The target is a metal-dependent phosphohydrolase from Halobacteriales.

Target sequence: MGESGPETGFIDTYTGERFHPLDPEPATIRLEDIAQGLANTCRYSGQCRFFYSVGLHSLYVSEEVARDHGPLVQLYGLLHDASEAYLADVPGPVKNGFSDYQAAENRIQNAVWTAFDLSDPDETETTAVKEADVRLLHYEADTLIPTNDWTEAQDDVDYDLKVDSRSDIRERFVERGQSLLRDIEAA

Starting minibinder: GDSDSALFFLLQDFLSSYDDDDDLMLAIKAALKNLVGVDGSIEKDGDNYTIEADGVEFEYDSSSSNSDDYDDFVERVTSFIAERARERRRRRRR

Predicted structure:
Amino acid sequence: MGESGPETGFIDTYTGERFHPLDPEPATIRLEDIAQGLANTCRYSGQCRFFYSVGLHSLYVSEEVARDHGPLVQLYGLLHDASEAYLADVPGPVKNGFSDYQAAENRIQNAVWTAFDLSDPDETETTAVKEADVRLLHYEADTLIPTNDWTEAQDDVDYDLKVDSRSDIRERFVERGQSLLRDIEAA
Amino acid sequence: GDSDSALFFLLQDFLSSYDDDDDLMLAIKAALKNLVGVDGSIEKDGDNYTIEADGVEFEYDSSSSNSDDYDDFVERVTSFIAERARERRRRRRR
């Protein structure tokens, strides 16, 4: 969190934007900053077998959605955790006691949709992303958690979860987001 | 139930991440479909949500100001899903 005082604090983002987490302006949101923050944030509070970033997870949710859905829903999948680029990945049970934190996350996510000229996803789009997320959750638990009693690999899910290069994840995230944005414009 | 399994804790974290009750219900329905293989039915009557799946019913009053009610609901649903998912996987192995 940035400087405190009578105004909301800010953070300096990877691309040099002054971003206010408690009063987010869409004009300060960059795909590159989202990719950087997510690529460097480990899922499962770091308790997994090896580093597995929110950025890589988001790439795989987008790819999983692509099985049955077009570029718009794929982009919703890619960006569904975008607020975590700015606020980190806080476990749900912890967040439930902090309504101001949840409100801050929601405001950031809405600013992200606005920054990319997207409306909020509808029920069908939301369901598609959540289904992909759950399919990955099952596979991720089986692969990443040492004490997991789920020992079978999913036949129809085969993603490489061990990607060591955060800069590679960031570059892949940016490339996919830009490609999806172009595809949405061309439709 | 099997509330200490890795799947239980990861699923609980997933389901507890939603502050919109409609989104939470959609997430539960997605988990039932993909982990248990059943279609859950969701009914909303004002602020009261009812989920029915595989002969079991869960109710949640979203107008309650008691945060323990939300946490208890998520925990009960999570336990149900985790147990049924493990039973389904054991059956498929046989």
């Amino acid at each position: 969190m940035g400087e405190s005082g009578p105004e909301t604090g800010f953070i300096d983002t990877y691309t040099g934007e002054r971003f206010h987490p408690l009063d987010p302006e869409p004009a300060t949101i960059r795909l590159e900053d989202i990719a950087q923050g997510l690529a460097n944030t480990c899922r499962y509070s770091g308790q997994c077998r090896f580093f597995y970033s929110v950025g890589l997870h988001s790439l795989y949710v987008s790819e999983e959605v692509a099985r049955d859905h077009g570029p718009l829903v794929q982009l919703y999948g890619l960006l569904h955790d975008a607020s975590e680029a700015y606020l980190a990945d806080v476990p749900g049970p912890v967040k439930n006691g902090f309504s101001d934190y949840q409100a801050a996350e929601n405001r950031i996510q809405n600013a992200v949709w606005t920054a990319f000229d997207l409306s909020d996803p509808d029920e069908t789009e939301t369901t598609a992303v959540k289904e992909a997320d759950v399919r990955l959750l099952h596979y991720e638990a089986d692969t990443l958690i040492p004490t997991n009693d789920w020992t079978e690999a999913q036949d129809d899910v085969d993603y490489d979860l061990k990607v060591d290069s955060r800069s590679d994840i960031r570059e892949r995230f940016v490339e996919r987001g830009q490609s999806l944005l172009r595809d949405i414009e061309a439709a | 139930g099997d509330s200490d399994s890795a799947l239980f804790f990861l699923l609980q974290d997933f389901l507890s991440s939603y502050d919109d009750d409609d989104d939470l219900m959609l997430a539960i329905k997605a988990a039932l479909k993909n982990l248990v293989g059943v279609d859950g039915s969701i009914e909303k009557d004002g602020d009261n949500y009812t989920i029915e799946a595989d002969g079991v019913e869960f109710e949640y009053d979203s107008s309650s100001s008691n945060s323990d009610d939300y946490d208890d609901f998520v925990e009960r649903v999570t336990s149900f899903i985790a147990e049924r998912a493990r039973e389904r996987r054991r059956r498929r192995r046989r």

All the structures and outcomes here come from computer predictions of the binding interface, not from measurements.

The first mutant is F14→M/S16→P/R89→Y. In the starting binder, our baseline, helix 1 rests F14 against the target's D133 and V134 and S16 against its G92 and P93, while R89 in helix 3 meets target W150. Of the two designs, the baseline is by far the better predicted binder. The mutant has no reliable placement on the target. Proline could disrupt helix 1 and methionine gives up an aromatic ring, but the effects can't be separated.

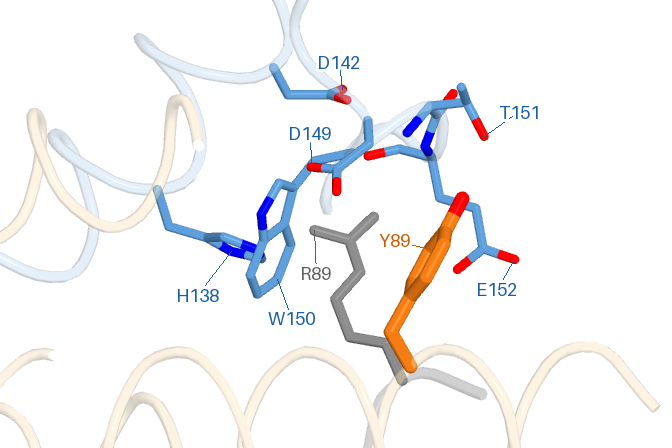
R89→Y overlaid on the baseline pose near target H138, D142 and W150, with the old side chain gray, the new one orange and target residues blue. Only one of the repeated predictions is pictured each time, with dashes for its possible hydrogen bonds; the text goes by what most predictions agree on, which may be fewer bonds.

In L7→I/A30→Q/R93→F, the original L7 touches target W150, A30 in helix 2 lies against target K130 and E131, and R93 hydrogen-bonds to target T151. These substitutions greatly loosen the predicted grip, leaving the binding geometry uncertain. Glutamine may be too large for the alanine's spot, and phenylalanine can't make arginine's hydrogen bond.

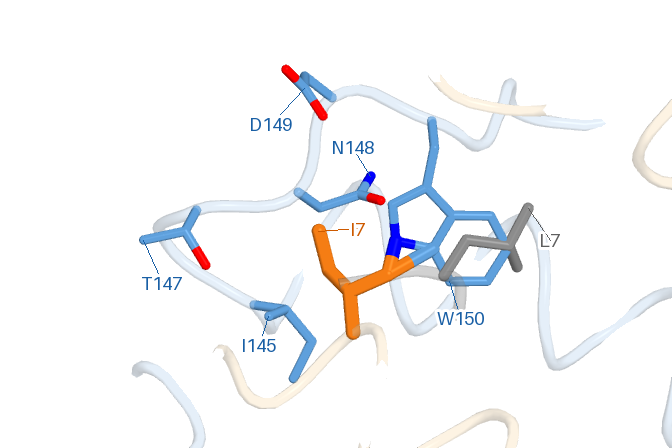
L7→I beside target I145, N148 and W150.

L7→R/A31→D/D71→E replaces the leucine at target W150, an alanine against target V134 and a helix 3 aspartate that grazes target N96. Predicted engagement wanes sharply, and no dependable complex emerges. Putting charges at two nonpolar contacts seems a likelier cause than lengthening the aspartate.

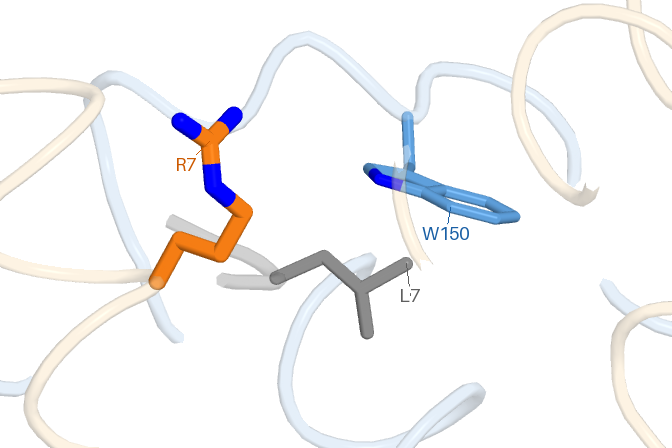
L7→R overlaid on the baseline pose beside target W150.

Next is L11→I/Y70→N/R93→A. L11 brushes target L137, Y70 leans on target N96, and R93 bonds to target T151. Due to these substitutions, the modelled interaction is severely undermined. With no trustworthy structure to inspect, I can only suggest that shortening Y70 and R93 removes support from helix 3.

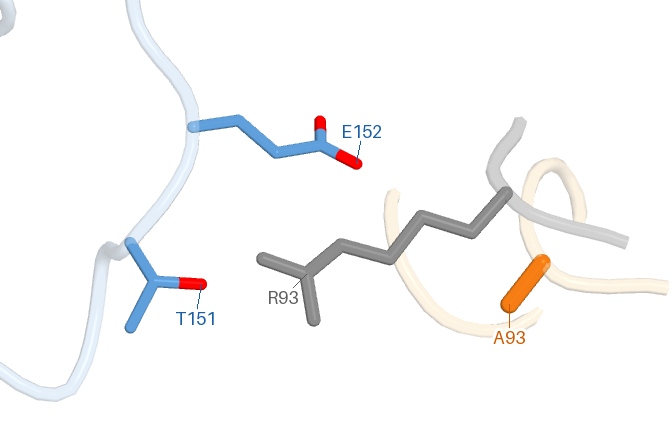
R93→A overlaid on the baseline pose near target T151 and E152.

A6→R/L7→Q alters neighbours in helix 1, where A6 sits against target I145 and N148 and L7 against target W150. Predicted affinity declines steeply, and the binder's position becomes unclear. Long polar side chains probably suit this largely hydrophobic patch poorly.

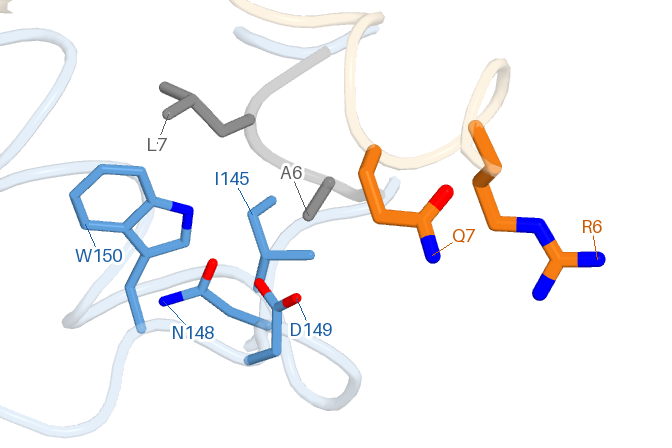
A6→R and L7→Q overlaid on the baseline pose near target I145, N148 and W150.

For L10→R/F14→Y/D23→R, L10 starts out nestled among target Y44, L137, A141 and I145. F14 meets target D133 and V134, and D23 lightly touches target T126 and K130. The baseline is expected to bind much better than this mutant, which isn't convincingly placed. R10 would bring a charge into a greasy pocket, and R23 could repel the target's K130.

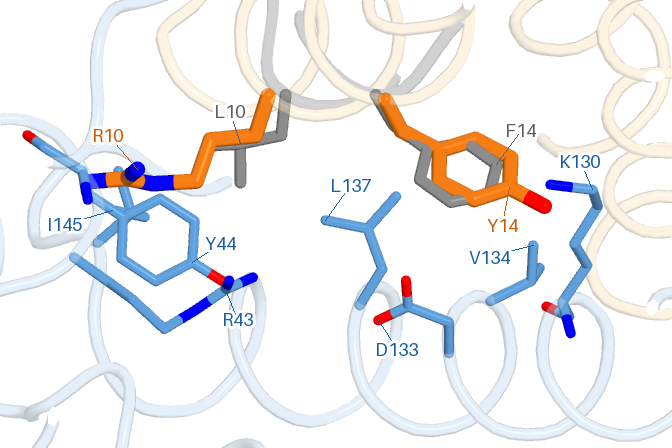
L10→R and F14→Y overlaid on the baseline pose near target Y44, D133, V134 and L137.

L10→I/L35→N/R89→K changes that same pocket leucine, a helix 2 leucine against target V134 and H138, and the arginine at target W150. The computed grip is much looser, with no well-defined arrangement. Isoleucine branches closer to the backbone than leucine and may fit differently, while asparagine makes a nonpolar contact polar. Any of the three could be responsible.

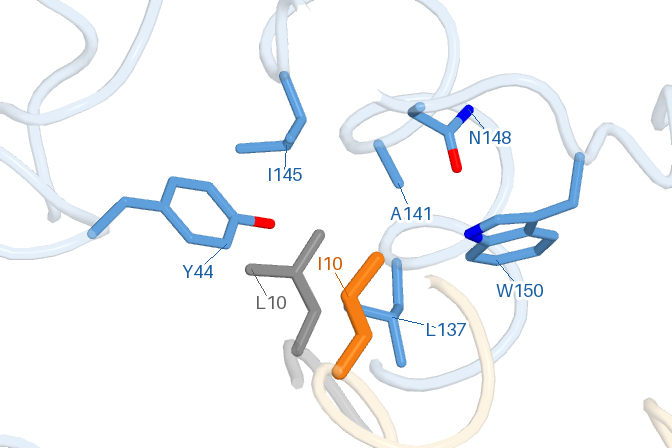
L10→I among target Y44, L137, A141 and I145.

D19→Y/N66→E involves two binder loops. D19 touches target Q102 and hydrogen-bonds to target N106, while N66 makes no lasting contact. Predicted engagement persists essentially unchanged, so the starting design remains the baseline. Y19 lies along target Q102 and N106 and hydrogen-bonds to E105. E66 stays clear of the target, and binder R86 loses touch with target W150. This looks like an even trade.

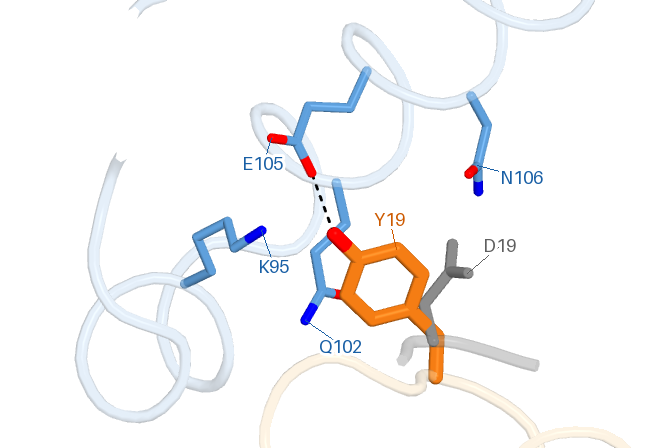
D19→Y near target Q102, E105 and N106.

F14→W/S17→N/D19→Y combines that tyrosine with substitutions at F14, which meets target D133 and V134, and S17, which skims target G92 and K95. The predicted interaction is strongly reinforced, and this mutant becomes the baseline.

W14 spreads across target K130, V134 and L137 and hydrogen-bonds to D133, a natural job for a broad ring with an NH donor. N17 hydrogen-bonds to target K95, and Y19 to target N106 and the backbone of Q102. Binder D23 gains a salt bridge to target K130, while Y18 loses its bond there. Since Y19 made little difference earlier, W14 and N17 are the likelier contributors, though neither is tested alone.

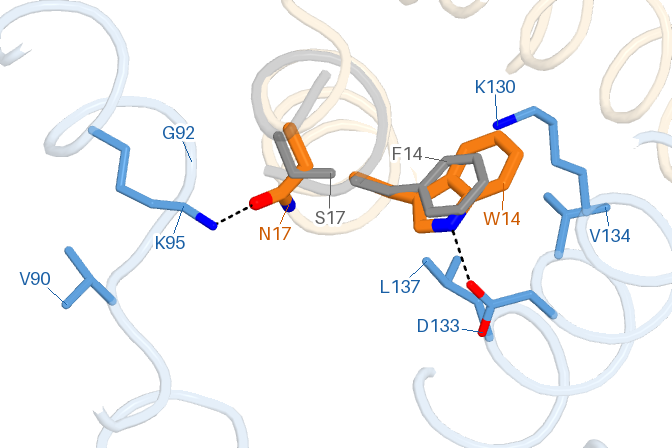
F14→W and S17→N near target K95, K130, D133, V134 and L137.

W14→I/K33→R swaps that tryptophan and a helix 2 lysine that forms a salt bridge with target E131. Predicted affinity falls a long way. R33 keeps the bridge, but I14 reaches only target L137. The binder shifts, bringing its F9 against target Y44 and P91 and breaking N17's bond to target K95. Losing tryptophan's breadth and donor is the most plausible cause.

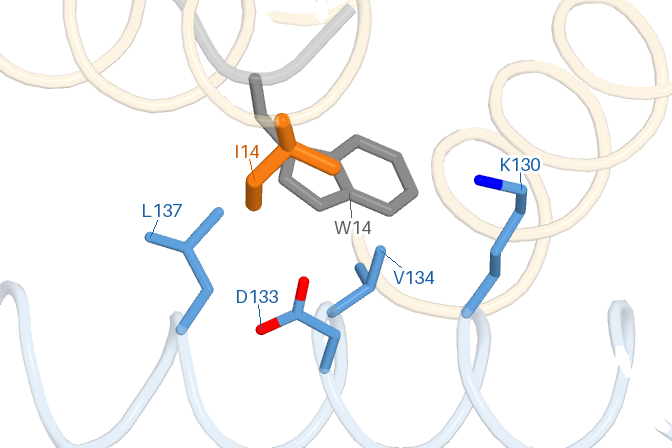
W14→I near target K130, D133, V134 and L137.

N34→V/L35→V sits in helix 2. N34 touches target E131, V134 and R135, hydrogen-bonding to the last, and L35 meets target V134 and H138. Here the mutant is the better predicted binder and takes over as baseline. V34 keeps the same neighbours without the hydrogen bond, and V35 only grazes target V134. Elsewhere, binder R92 gains a salt bridge to target E152, while R89 leaves target H138. Compact nonpolar side chains may seat the helix better, but the contacts don't clearly explain the gain.

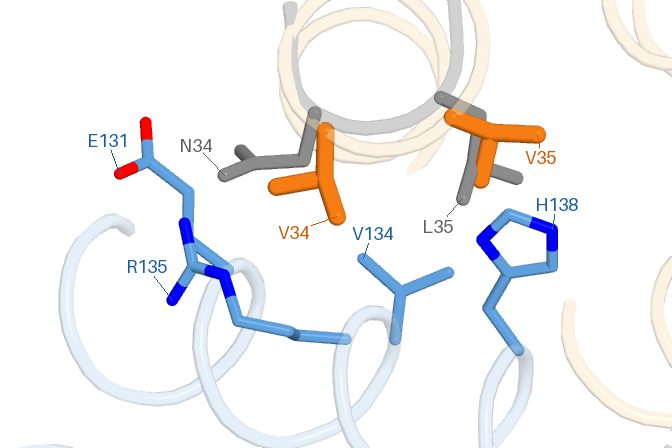
N34→V and L35→V near target E131, V134, R135 and H138.

In L7→M/V34→A/R93→I, L7 now just brushes target H138, V34 meets target E131, V134 and R135, and R93 has no persistent partner. The predicted grip stays about as it was, and the baseline is kept. M7 reaches target W150, A34 loses target V134, and I93 remains out of contact. Binder L11 and V35 pick up nonpolar contacts while the salt bridges from K33 and R92 disappear, so gains and losses may cancel.

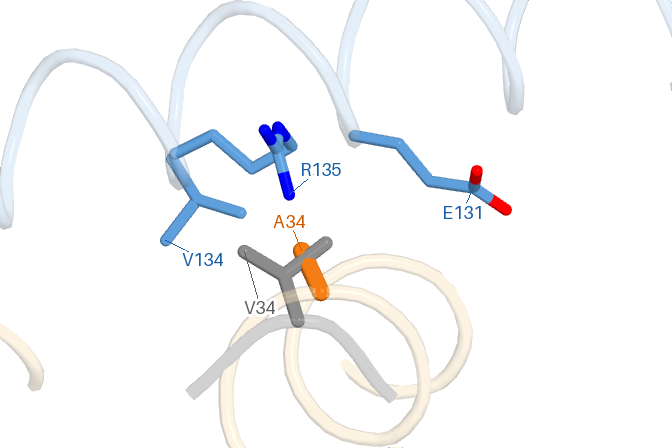
V34→A near target E131, V134 and R135.

L7→K/W14→Y changes the leucine at the edge of target H138 and the tryptophan bonded to target D133. Modelled engagement wanes. K7 finds no regular partner, and Y14 touches target D133, V134 and L137 without the hydrogen bond. The binder also shifts, putting its D13 near the like-charged target D89. An aromatic ring alone may not replace tryptophan, although the lysine could share the blame.

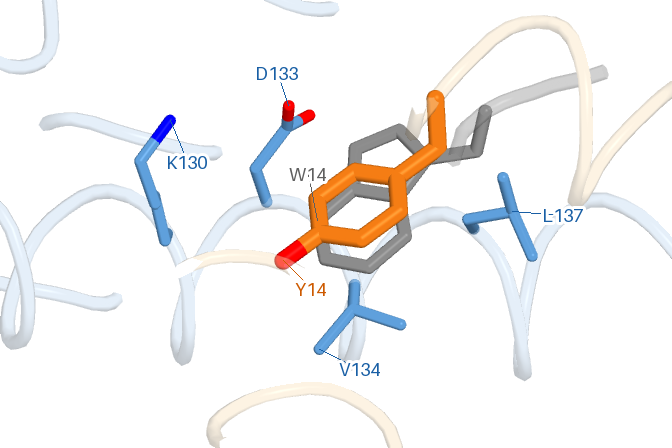
W14→Y near target K130, D133, V134 and L137.

With L10→F/Y18→F/T78→S, L10 occupies the pocket of target Y44, L137, A141 and I145, Y18 skims target K130 and D133, and T78 in helix 3 is away from the interface. The computed interaction is reinforced, and all three substitutions enter the baseline. F10 keeps the pocket contacts and adds target E140, while binder L7 reaches target A141 and R92's salt bridge is lost. F18 only grazes target K130 and S78 has no partner, so better pocket filling by F10 is the likeliest explanation.

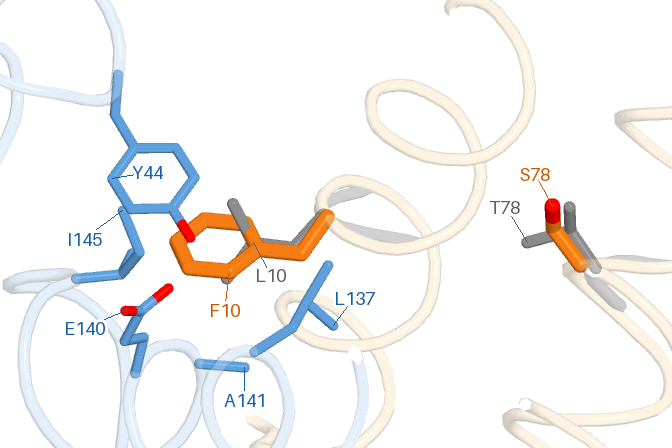
L10→F among target Y44, L137, E140, A141 and I145, from the mutant that also carries T78→S.

F10→Y/D13→Y/A30→R replaces the pocket phenylalanine, an aspartate that touches target P93 and hydrogen-bonds to the backbone of G92, and the alanine against target K130 and E131. Predicted affinity drops drastically, with no credible binding mode. Y10 could bury a hydroxyl, Y13 removes the carboxylate, and R30 may crowd the interface, so no single cause stands out.

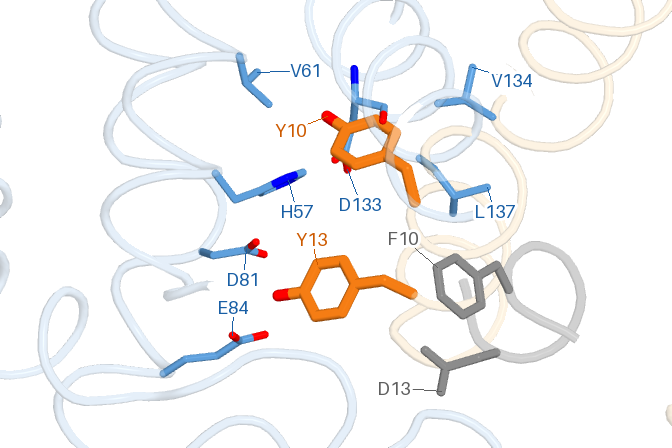
F10→Y and D13→Y overlaid on the baseline pose, with target H57, D81, E84, D133 and L137 among the residues drawn.

D2→S/N17→Y changes a loop residue that brushes target T147 and N148 and the asparagine bonded to target K95. The baseline is the better predicted binder of the two and is retained. S2 makes no sustained contact, and Y17 lies against target K95 without a hydrogen bond. Losing that bond probably matters more than losing the marginal D2 contact.

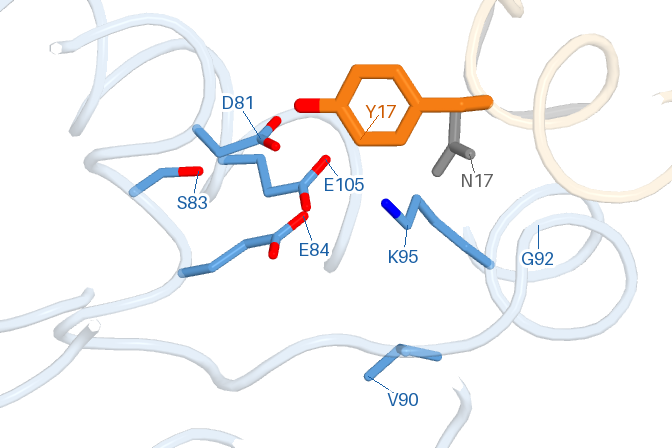
N17→Y near target E84, G92, K95 and E105.

The best design overall carries L10→F/F14→W/S17→N/Y18→F/D19→Y/N34→V/L35→V/T78→S. It has a confidently modelled interface and is predicted to bind far better than the start.

Final sequence: GDSDSALFFFLQDWLSNFYDDDDLMLAIKAALKVVVGVDGSIEKDGDNYTIEADGVEFEYDSSSSNSDDYDDFVERVSSFIAERARERRRRRRR

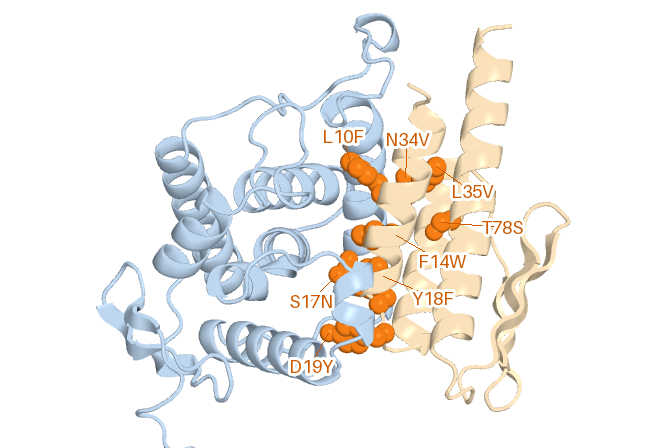
The final complex, with the target pale blue, the binder pale orange and side chains that differ from the start as orange spheres.

For this target, the predictions favor two large aromatics on binder helix 1. Phenylalanine at 10 fills the pocket around target Y44, L137, A141 and I145, and tryptophan at 14 covers target V134 and L137 while bonding to D133. Polar residues flank them, with D13 bonding to the target's G92 backbone and N17 to its K95. On helix 2, the favored pattern is small nonpolar residues at 30, 31, 34 and 35, with D23 and K33 pairing with target K130 and E131. Helix 3 adds contacts from Y70 and D71 to target N96, and from R89 to target H138 and D142. Position 19 appears to accept either aspartate or tyrosine.

The predictions argue against charged or polar residues at binder positions 6, 7 and 10, anything smaller than tryptophan at 14, proline at 16, tyrosine at 17 and long side chains at 30. Every mutant changes several positions at once, so each of these preferences is an inference from combinations.